The site on this target, a peptidase S24/S26A/S26B/S26C domain-containing protein from an unclassified Mucilaginibacter, poses a problem of mixed chemistry. Exposed strand backbone offers hydrogen bonds right beside a patch of leucine, isoleucine and methionine, with charged residues and histidines around the rim. A binder has to cover the hydrocarbon without leaving polar groups stranded. The structures here are all computed, and every verdict on binding comes from a prediction about the interface, not from a measurement.

The target sequence is: MHGFKPNFDPPQRAGHKQGRFVKVVNPLGCLEYADGAKIDLHKELTGNKHTVELMPVHTNIMRPSGLHHGGMIIVDKSLKPKRGNIVVVRYNDAIVIRRIERSLTHWALVADNPREEKLLLGEFADYQLIGVVTHAIKPCR

The starting design, a 71-residue minibinder, is: MDIFEEIIKEKSNNFKHLLYFAFKQKNELFFKLLIKYYKKYKNKDKEEQKKILFELLEELEKNGLIEIEKI

Computed backbone of the complex, before any changes:
Amino acid sequence: MHGFKPNFDPPQRAGHKQGRFVKVVNPLGCLEYADGAKIDLHKELTGNKHTVELMPVHTNIMRPSGLHHGGMIIVDKSLKPKRGNIVVVRYNDAIVIRRIERSLTHWALVADNPREEKLLLGEFADYQLIGVVTHAIKPCR
Amino acid sequence: MDIFEEIIKEKSNNFKHLLYFAFKQKNELFFKLLIKYYKKYKNKDKEEQKKILFELLEELEKNGLIEIEKI
Repeated sequence: MHGFKPNFDPPQRAGHKQGRFVKVVNPLGCLEYADGAKIDLHKELTGNKHTVELMPVHTNIMRPSGLHHGGMIIVDKSLKPKRGNIVVVRYNDAIVIRRIERSLTHWALVADNPREEKLLLGEFADYQLIGVVTHAIKPCR
Repeated sequence: MDIFEEIIKEKSNNFKHLLYFAFKQKNELFFKLLIKYYKKYKNKDKEEQKKILFELLEELEKNGLIEIEKI
């Protein structure tokens, strides 16, 4: 018996042939993208700008991970989230920033503060991945 | 300060959050860079706006005005 695996793919609207025939992804275009961890910050920030977004952080719930209230994050929508990644998810109509964790029976979104309630990613959970957090931005002082 | 009011009032404008950084630091170079890049940014399509925004972030980090950490 397999455990439930959350679907992080973007939702597809009812429709025919949305993007499949008109969006030809050049495999060479993915090269700038596939090695993001080895590319310096300047290249990474400019490489995949259509899938990379800048978002504000309005919480300290992930502060131990470097995400400060009033700061900003860089979010990559093209990355497949893995256990331990920090992600931005719409969960029950709220935007949350959490770490992906896996137990023996389920996946969950957890905060760095263990007092925060885990958000379960069960079969009936209402969620949609927005993206994987790759960088945190804060003012120098 | 018409341009700062313009930045503050724009819907979904990440320059607003960077402007708050500049106010907190009270750094003249930060404000000058925000103005310079916002003038290039405003009236551009979304892809060009994103490019200009990331160029601004790059210059802010280069000048020690922000820190960008890989997570």

The binder lays its second and fourth helices across the site and pairs its C-terminal strand with a strand of the target.

Round 1 tries Ile66→Gln in the binder's strand, where the isoleucine packs against the target's Ile137. The variant should bind far less tightly than the running best, still the starting design, and it is dropped. The model cannot place it with confidence, so there are no new contacts to read. Probably a polar amide is a poor replacement for hydrocarbon against an isoleucine.

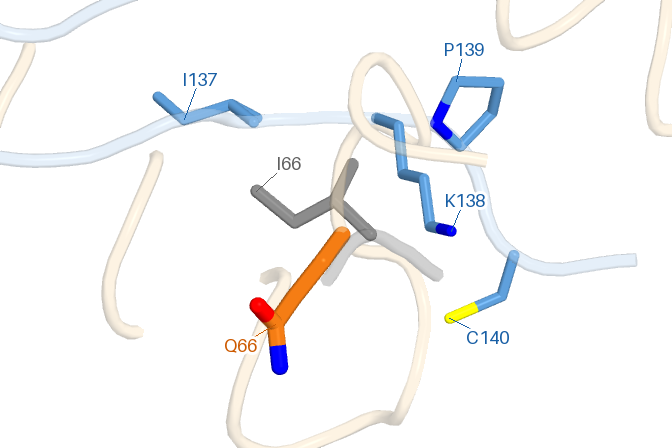
Ile66→Gln laid onto the earlier pose near target Ile137, Lys138, Pro139 and Cys140, with the old side chain gray, the new one orange and the target's residues blue. Each close-up shows one of several predicted models, with close polar atoms joined by dashes; the text counts only contacts that most of the models share.

Round 2 is Leu57→Trp, in the fourth helix, where the leucine rests on the target's Leu54 and Ile137. The predicted hold becomes much looser, and the mutation is discarded. Again no reliable pose emerges. Tryptophan is hydrophobic too, so I suspect the indole is simply too large for the space.

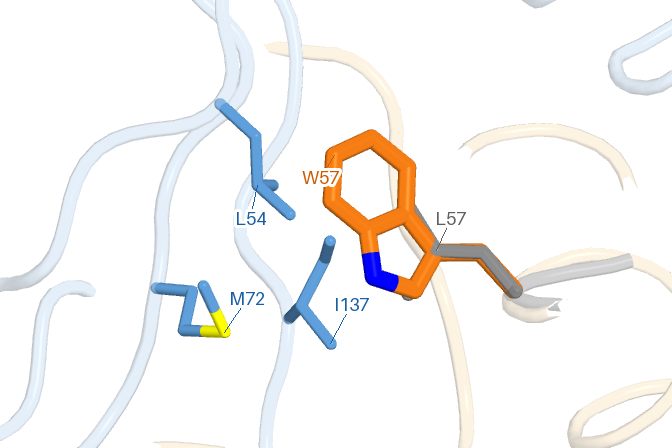
Leu57→Trp laid onto the earlier pose, with target Leu54, Met72 and Ile137.

Round 3 combines Asn14→His + Leu53→Met. Both original residues lie against the target's Leu54, and Asn14, in the second helix, also hydrogen-bonds to its backbone. The change is predicted to be neutral for binding and is not kept. Although the pose shifts, histidine makes the same hydrogen bond and both replacements retain the packing, which plausibly explains the tie.

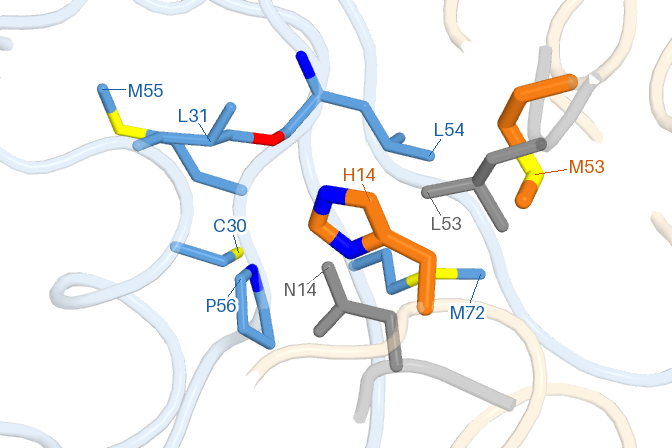
Asn14→His + Leu53→Met, with target Leu54, Met55, Pro56 and Met72.

Round 4 brings Gln25→Val + Lys50→Gln. In the second helix, Gln25 hydrogen-bonds to the backbone of target Cys140. In the fourth, Lys50 bonds to the backbone of target Lys49 and Val52 and forms a salt bridge with Glu53. This variant should bind more tightly, and it becomes the running best. In a shifted pose, Val25 grazes the target's Pro139, while Gln50 packs on His50 and Val52 and bonds to the backbone of Thr51 and Val52. The binder's His17 gains a backbone bond to target Leu54, though its Lys70 loses a salt bridge with Glu44. An amide suits exposed backbone because it both donates and accepts, but neither mutation can be credited alone.

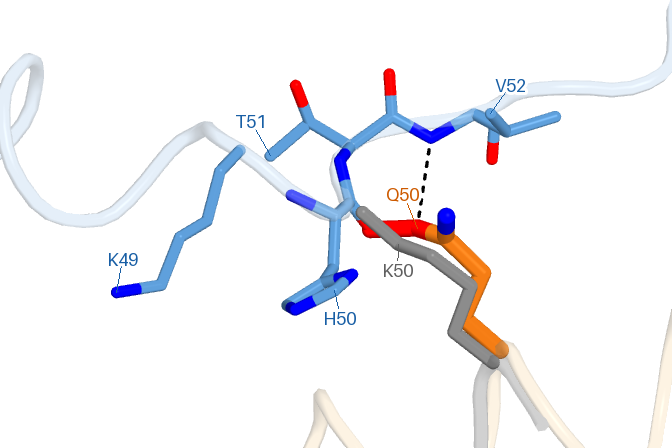
Lys50→Gln, with the old binder laid onto the new pose beside target Lys49, His50, Thr51 and Val52.

Round 5 tests Phe54→Leu in the binder's fourth helix, where the ring now touches only the target's Val52. The computed hold tightens, and the leucine is carried forward. The pose adjusts and the new side chain settles against target Leu41, His42 and Leu45, while the binder's Leu57 picks up Leu41 and Ile137. The smaller, branched residue seems to let the two proteins' helices nest better.

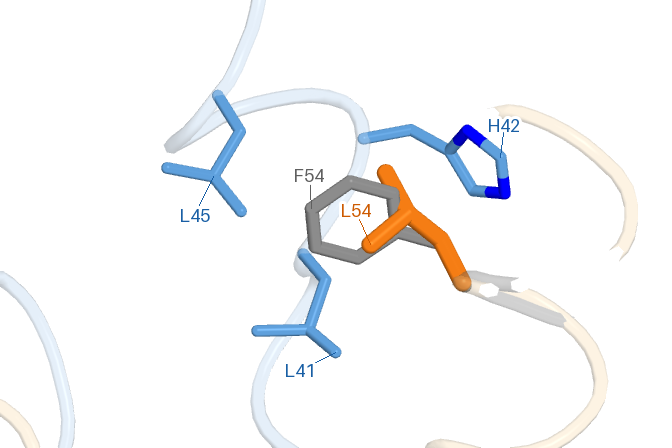
Phe54→Leu, with the old binder laid onto the new pose beside target Leu41, His42 and Leu45.

Round 6 is Leu54→Phe + Glu69→Lys. The binder's Leu54 has the packing just described, and Glu69 pairs backbone to backbone with target Ala136. The change is predicted to hurt binding and is rejected. Lys69 preserves the pairing, but phenylalanine returns to Val52, and the binder's Glu58 and Ile68 lose touch with target Leu41. Given the previous round, the ring is the likelier cause.

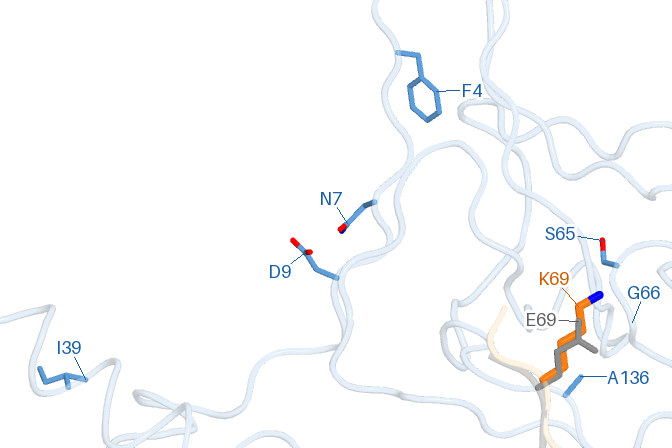
Glu69→Lys, with target Ala136, Ile39, Ser65 and Gly66.

Round 7 pairs Leu18→Thr + Glu67→Pro. Leu18, in the second helix, covers target Leu54 and Met72, while Glu67 lies along target Lys138 and shares a main-chain hydrogen bond with it. The variant should bind far less tightly, and it is set aside with no trustworthy pose. Proline lacks the backbone NH used in strand pairing, and threonine offers less hydrophobic surface than leucine. Either could be responsible.

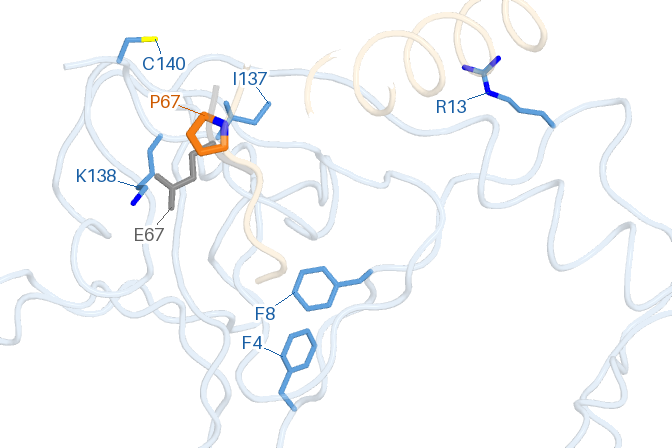
Glu67→Pro, with target Ile137, Lys138 and Cys140.

Round 8 tries Glu58→Gln + Leu65→Met. Glu58 packs on target Leu41 and bonds to its backbone, but sits near the like charge of Asp40. Leu65, in the loop before the binder's strand, pairs through its main chain with target Cys140. The modelled hold is neither tighter nor looser, so the running best stands. As the pose shifts, Gln58 bonds to target His42 and the backbone of Ile39, and Met65 keeps the pairing. Any relief from removing the charge may be offset by contacts lost at the binder's Gln50 and Ile68.

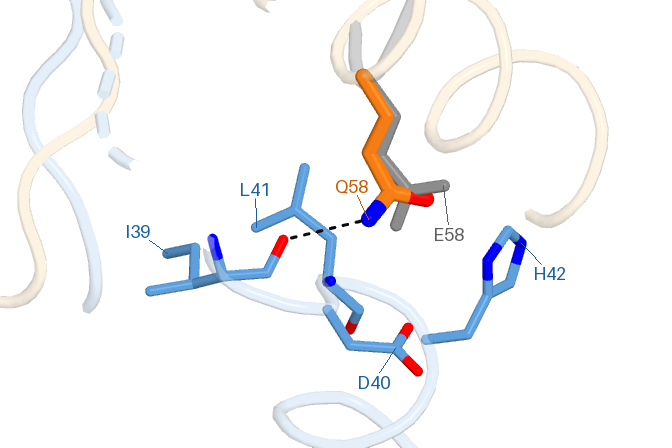
Glu58→Gln, with the old binder laid onto the new pose beside target Ile39, Asp40, Leu41 and His42.

Round 9 makes Glu47→Gln + Leu57→Phe. Glu47 has no persistent contact with the target, whereas Leu57 sits among its Leu41, Leu54 and Ile137. The change is predicted to hurt binding badly and is abandoned. No dependable pose is found, but together with the tryptophan result this suggests that position 57 has no room for an aromatic ring.

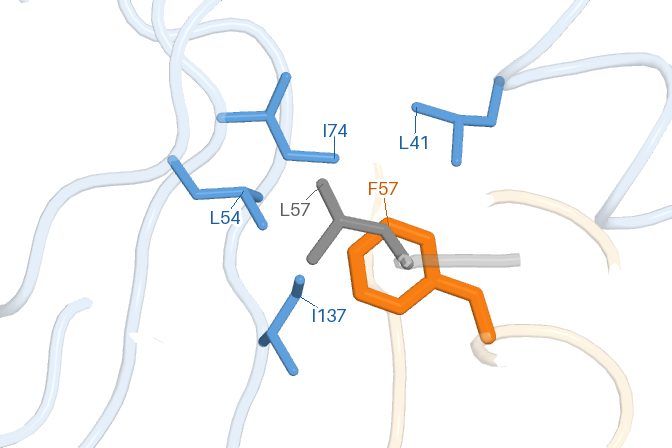
Leu57→Phe, with target Leu41, Leu54, Ile74 and Ile137.

Round 10 is Asn14→Arg, replacing the amide that bonds to the backbone of target Leu54. The variant should bind less tightly and is not adopted. Arginine reaches instead to the target's Val52 backbone and forms a salt bridge with Glu53, and the binder's His17 also loses its bond to Leu54. Apparently the new contacts do not repay the loss of that backbone anchor.

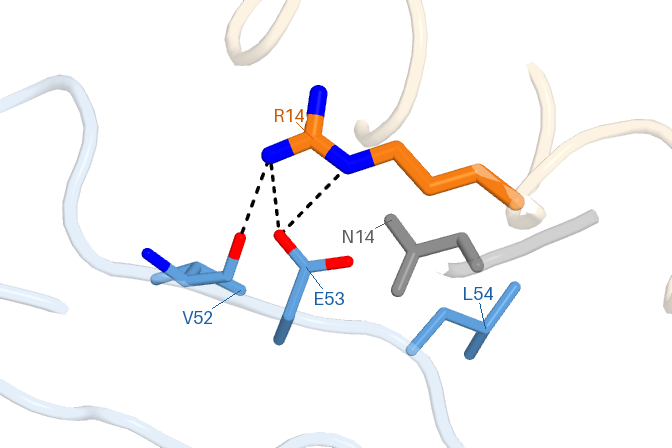
Asn14→Arg, with target Val52, Glu53 and Leu54.

Round 11 tests Lys46→Ser + Lys51→His, where the lysines lean on target His50 and His42, respectively. The expected hold is about the same, and neither is retained. Ser46 has no lasting contact, while the backbone of His51 bonds to target His42. These rim contacts seem to matter little, unless the two effects cancel.

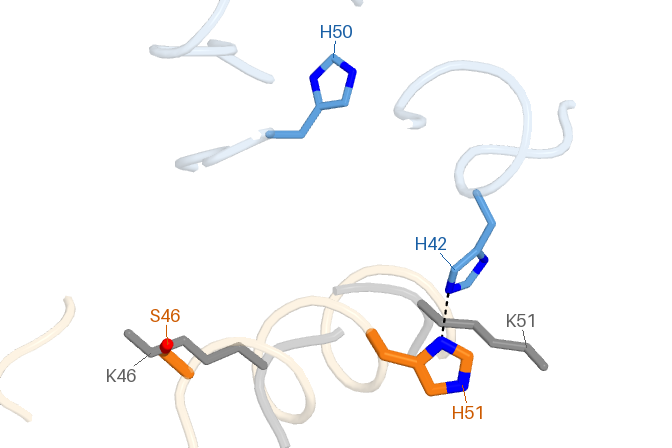
Lys46→Ser + Lys51→His, with target His42 and His50.

Round 12 swaps Gln50→Glu + Glu67→Lys. By now Gln50 bonds to the target backbone from Lys49 through Val52, and Glu67 still pairs with and packs on Lys138. The change is computed to be neutral, leaving the running best in place. In a shifted pose, Glu50 keeps only the Thr51 bond and the Val52 packing, and Lys67 keeps the main-chain pairing. Tolerance of a charge reversal suggests that position 67 works mainly through its backbone.

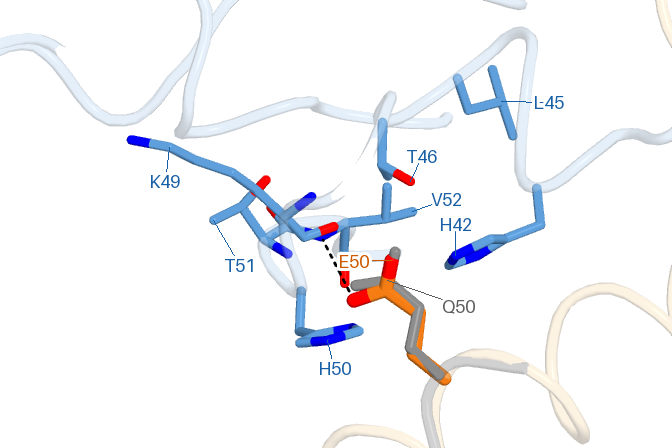
Gln50→Glu, with target Lys49, His50, Thr51 and Val52.

Round 13 is Val25→Ile + Gln50→Ile, altering the light touch on target Pro139 and the same set of backbone bonds. The variant should bind about as well as the running best, which stays. Ile25 packs more fully on Pro139, and Ile50 rests on target Val52 without hydrogen bonds. Either the packing compensates, or the glutamine's bonds are worth less than they look.

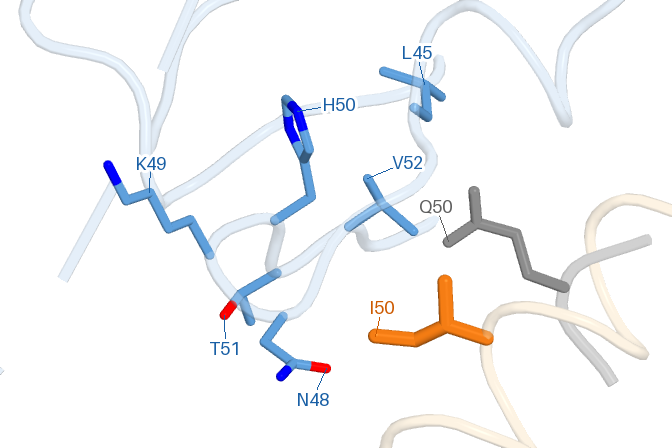
Gln50→Ile, with target Leu45, Lys49, His50, Thr51 and Val52.

Round 14 tries Lys24→Gln + Lys70→Thr. Lys24 only brushes target Gly70, and Lys70 lies against target His135. The predicted hold is essentially unchanged, and the pair is left behind. The pose moves, with Gln24 still marginal and Thr70 keeping His135 while adding a bond to target Glu44. That bond is probably too exposed to water to gain much.

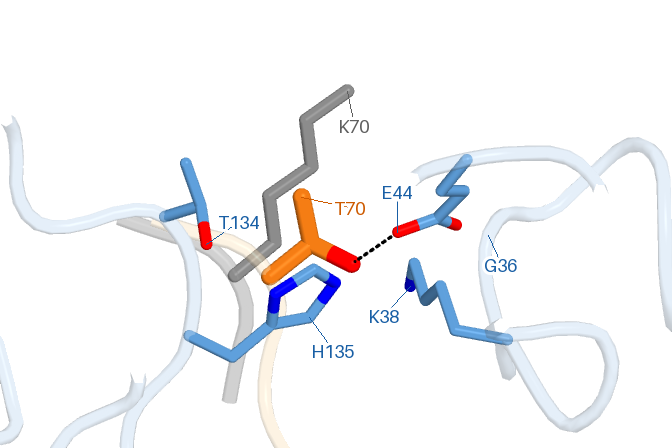
Lys70→Thr, with target Glu44, Thr134 and His135.

Round 15 combines Glu55→Asp + Leu65→Ile. Glu55, in the fourth helix, scarcely reaches target His42, and Leu65 makes the main-chain bond with Cys140. The change is predicted to help binding and becomes the running best. Asp55 hydrogen-bonds to His42, Ile65 keeps the pairing, and the binder's Phe21 trades target Gly71 for Ile137. The shorter carboxylate may be better positioned, and β-branched isoleucine may steady the start of the strand. The credit is uncertain, especially as earlier new bonds to His42 came with no net gain.

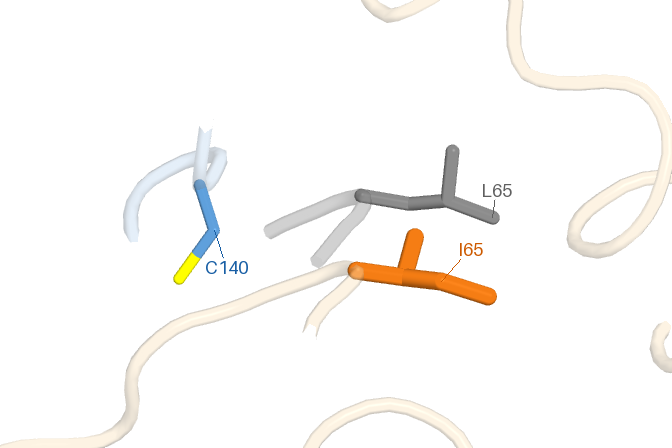
Leu65→Ile, with target Cys140.

Round 16 makes Asn14→Leu + Lys46→Tyr, replacing the residues that bond to the target's Leu54 backbone and lean on its His50. The variant should bind far less tightly and is discarded. The pose shifts, Leu14 packs on target Pro27 and Met72, and Tyr46 bonds to Glu53. Meanwhile the binder's His17 and Leu18 both lose target Leu54. Leucine cannot make the asparagine's side-chain hydrogen bond, so a lost anchor is again a plausible cause, though the tyrosine may contribute.

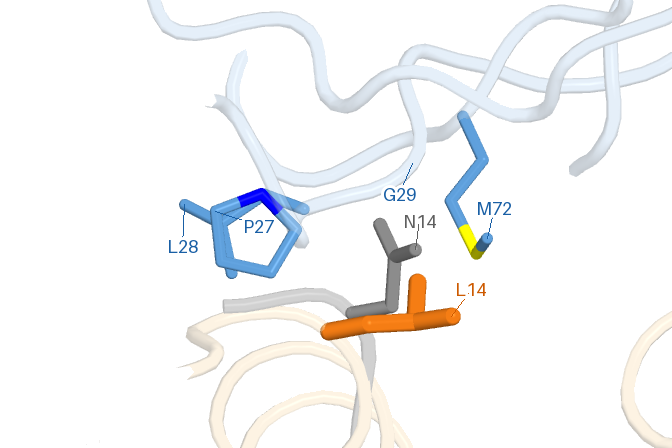
Asn14→Leu, with the old binder laid onto the new pose beside target Pro27, Leu28, Gly29 and Met72.

The overall best is the design from round 15, carrying Gln25→Val + Lys50→Gln + Phe54→Leu + Glu55→Asp + Leu65→Ile. It is predicted to bind far better than the start, with a confidently modelled interface.

Its sequence is: MDIFEEIIKEKSNNFKHLLYFAFKVKNELFFKLLIKYYKKYKNKDKEEQQKILLDLLEELEKNGIIEIEKI

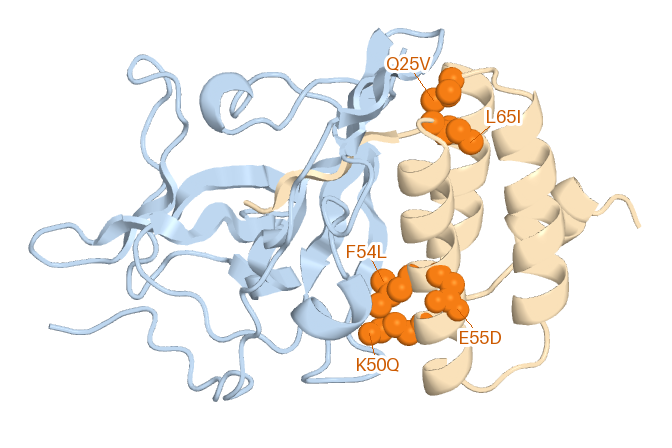
The whole final complex, with the target pale blue, the binder pale orange and the side chains that differ from the start as orange spheres.

For this target, the predictions favor an aliphatic core: leucine at binder positions 54 and 57 and isoleucine at 66, facing the target's Leu41, Leu45, Leu54 and Ile137. Leu18, Phe21 and Ile68 extend that hydrophobic cover. They also favor a compact hydrogen-bonding residue at 14, asparagine or perhaps histidine, which joins His17 on the target's Leu54 backbone. The binder's main chain at 65, 67, 69 and 71 should stay paired with the target from Cys140 back to Thr134. Val25, Gln50, Asp55 and Ile65 are favored as the pairs in which they arrived, and the rim tolerates considerable variety. What the predictions argue against is an aromatic ring at 54 or 57, a polar residue at 66, probably proline in the strand, and giving up the backbone anchor at 14 for a salt bridge or extra packing.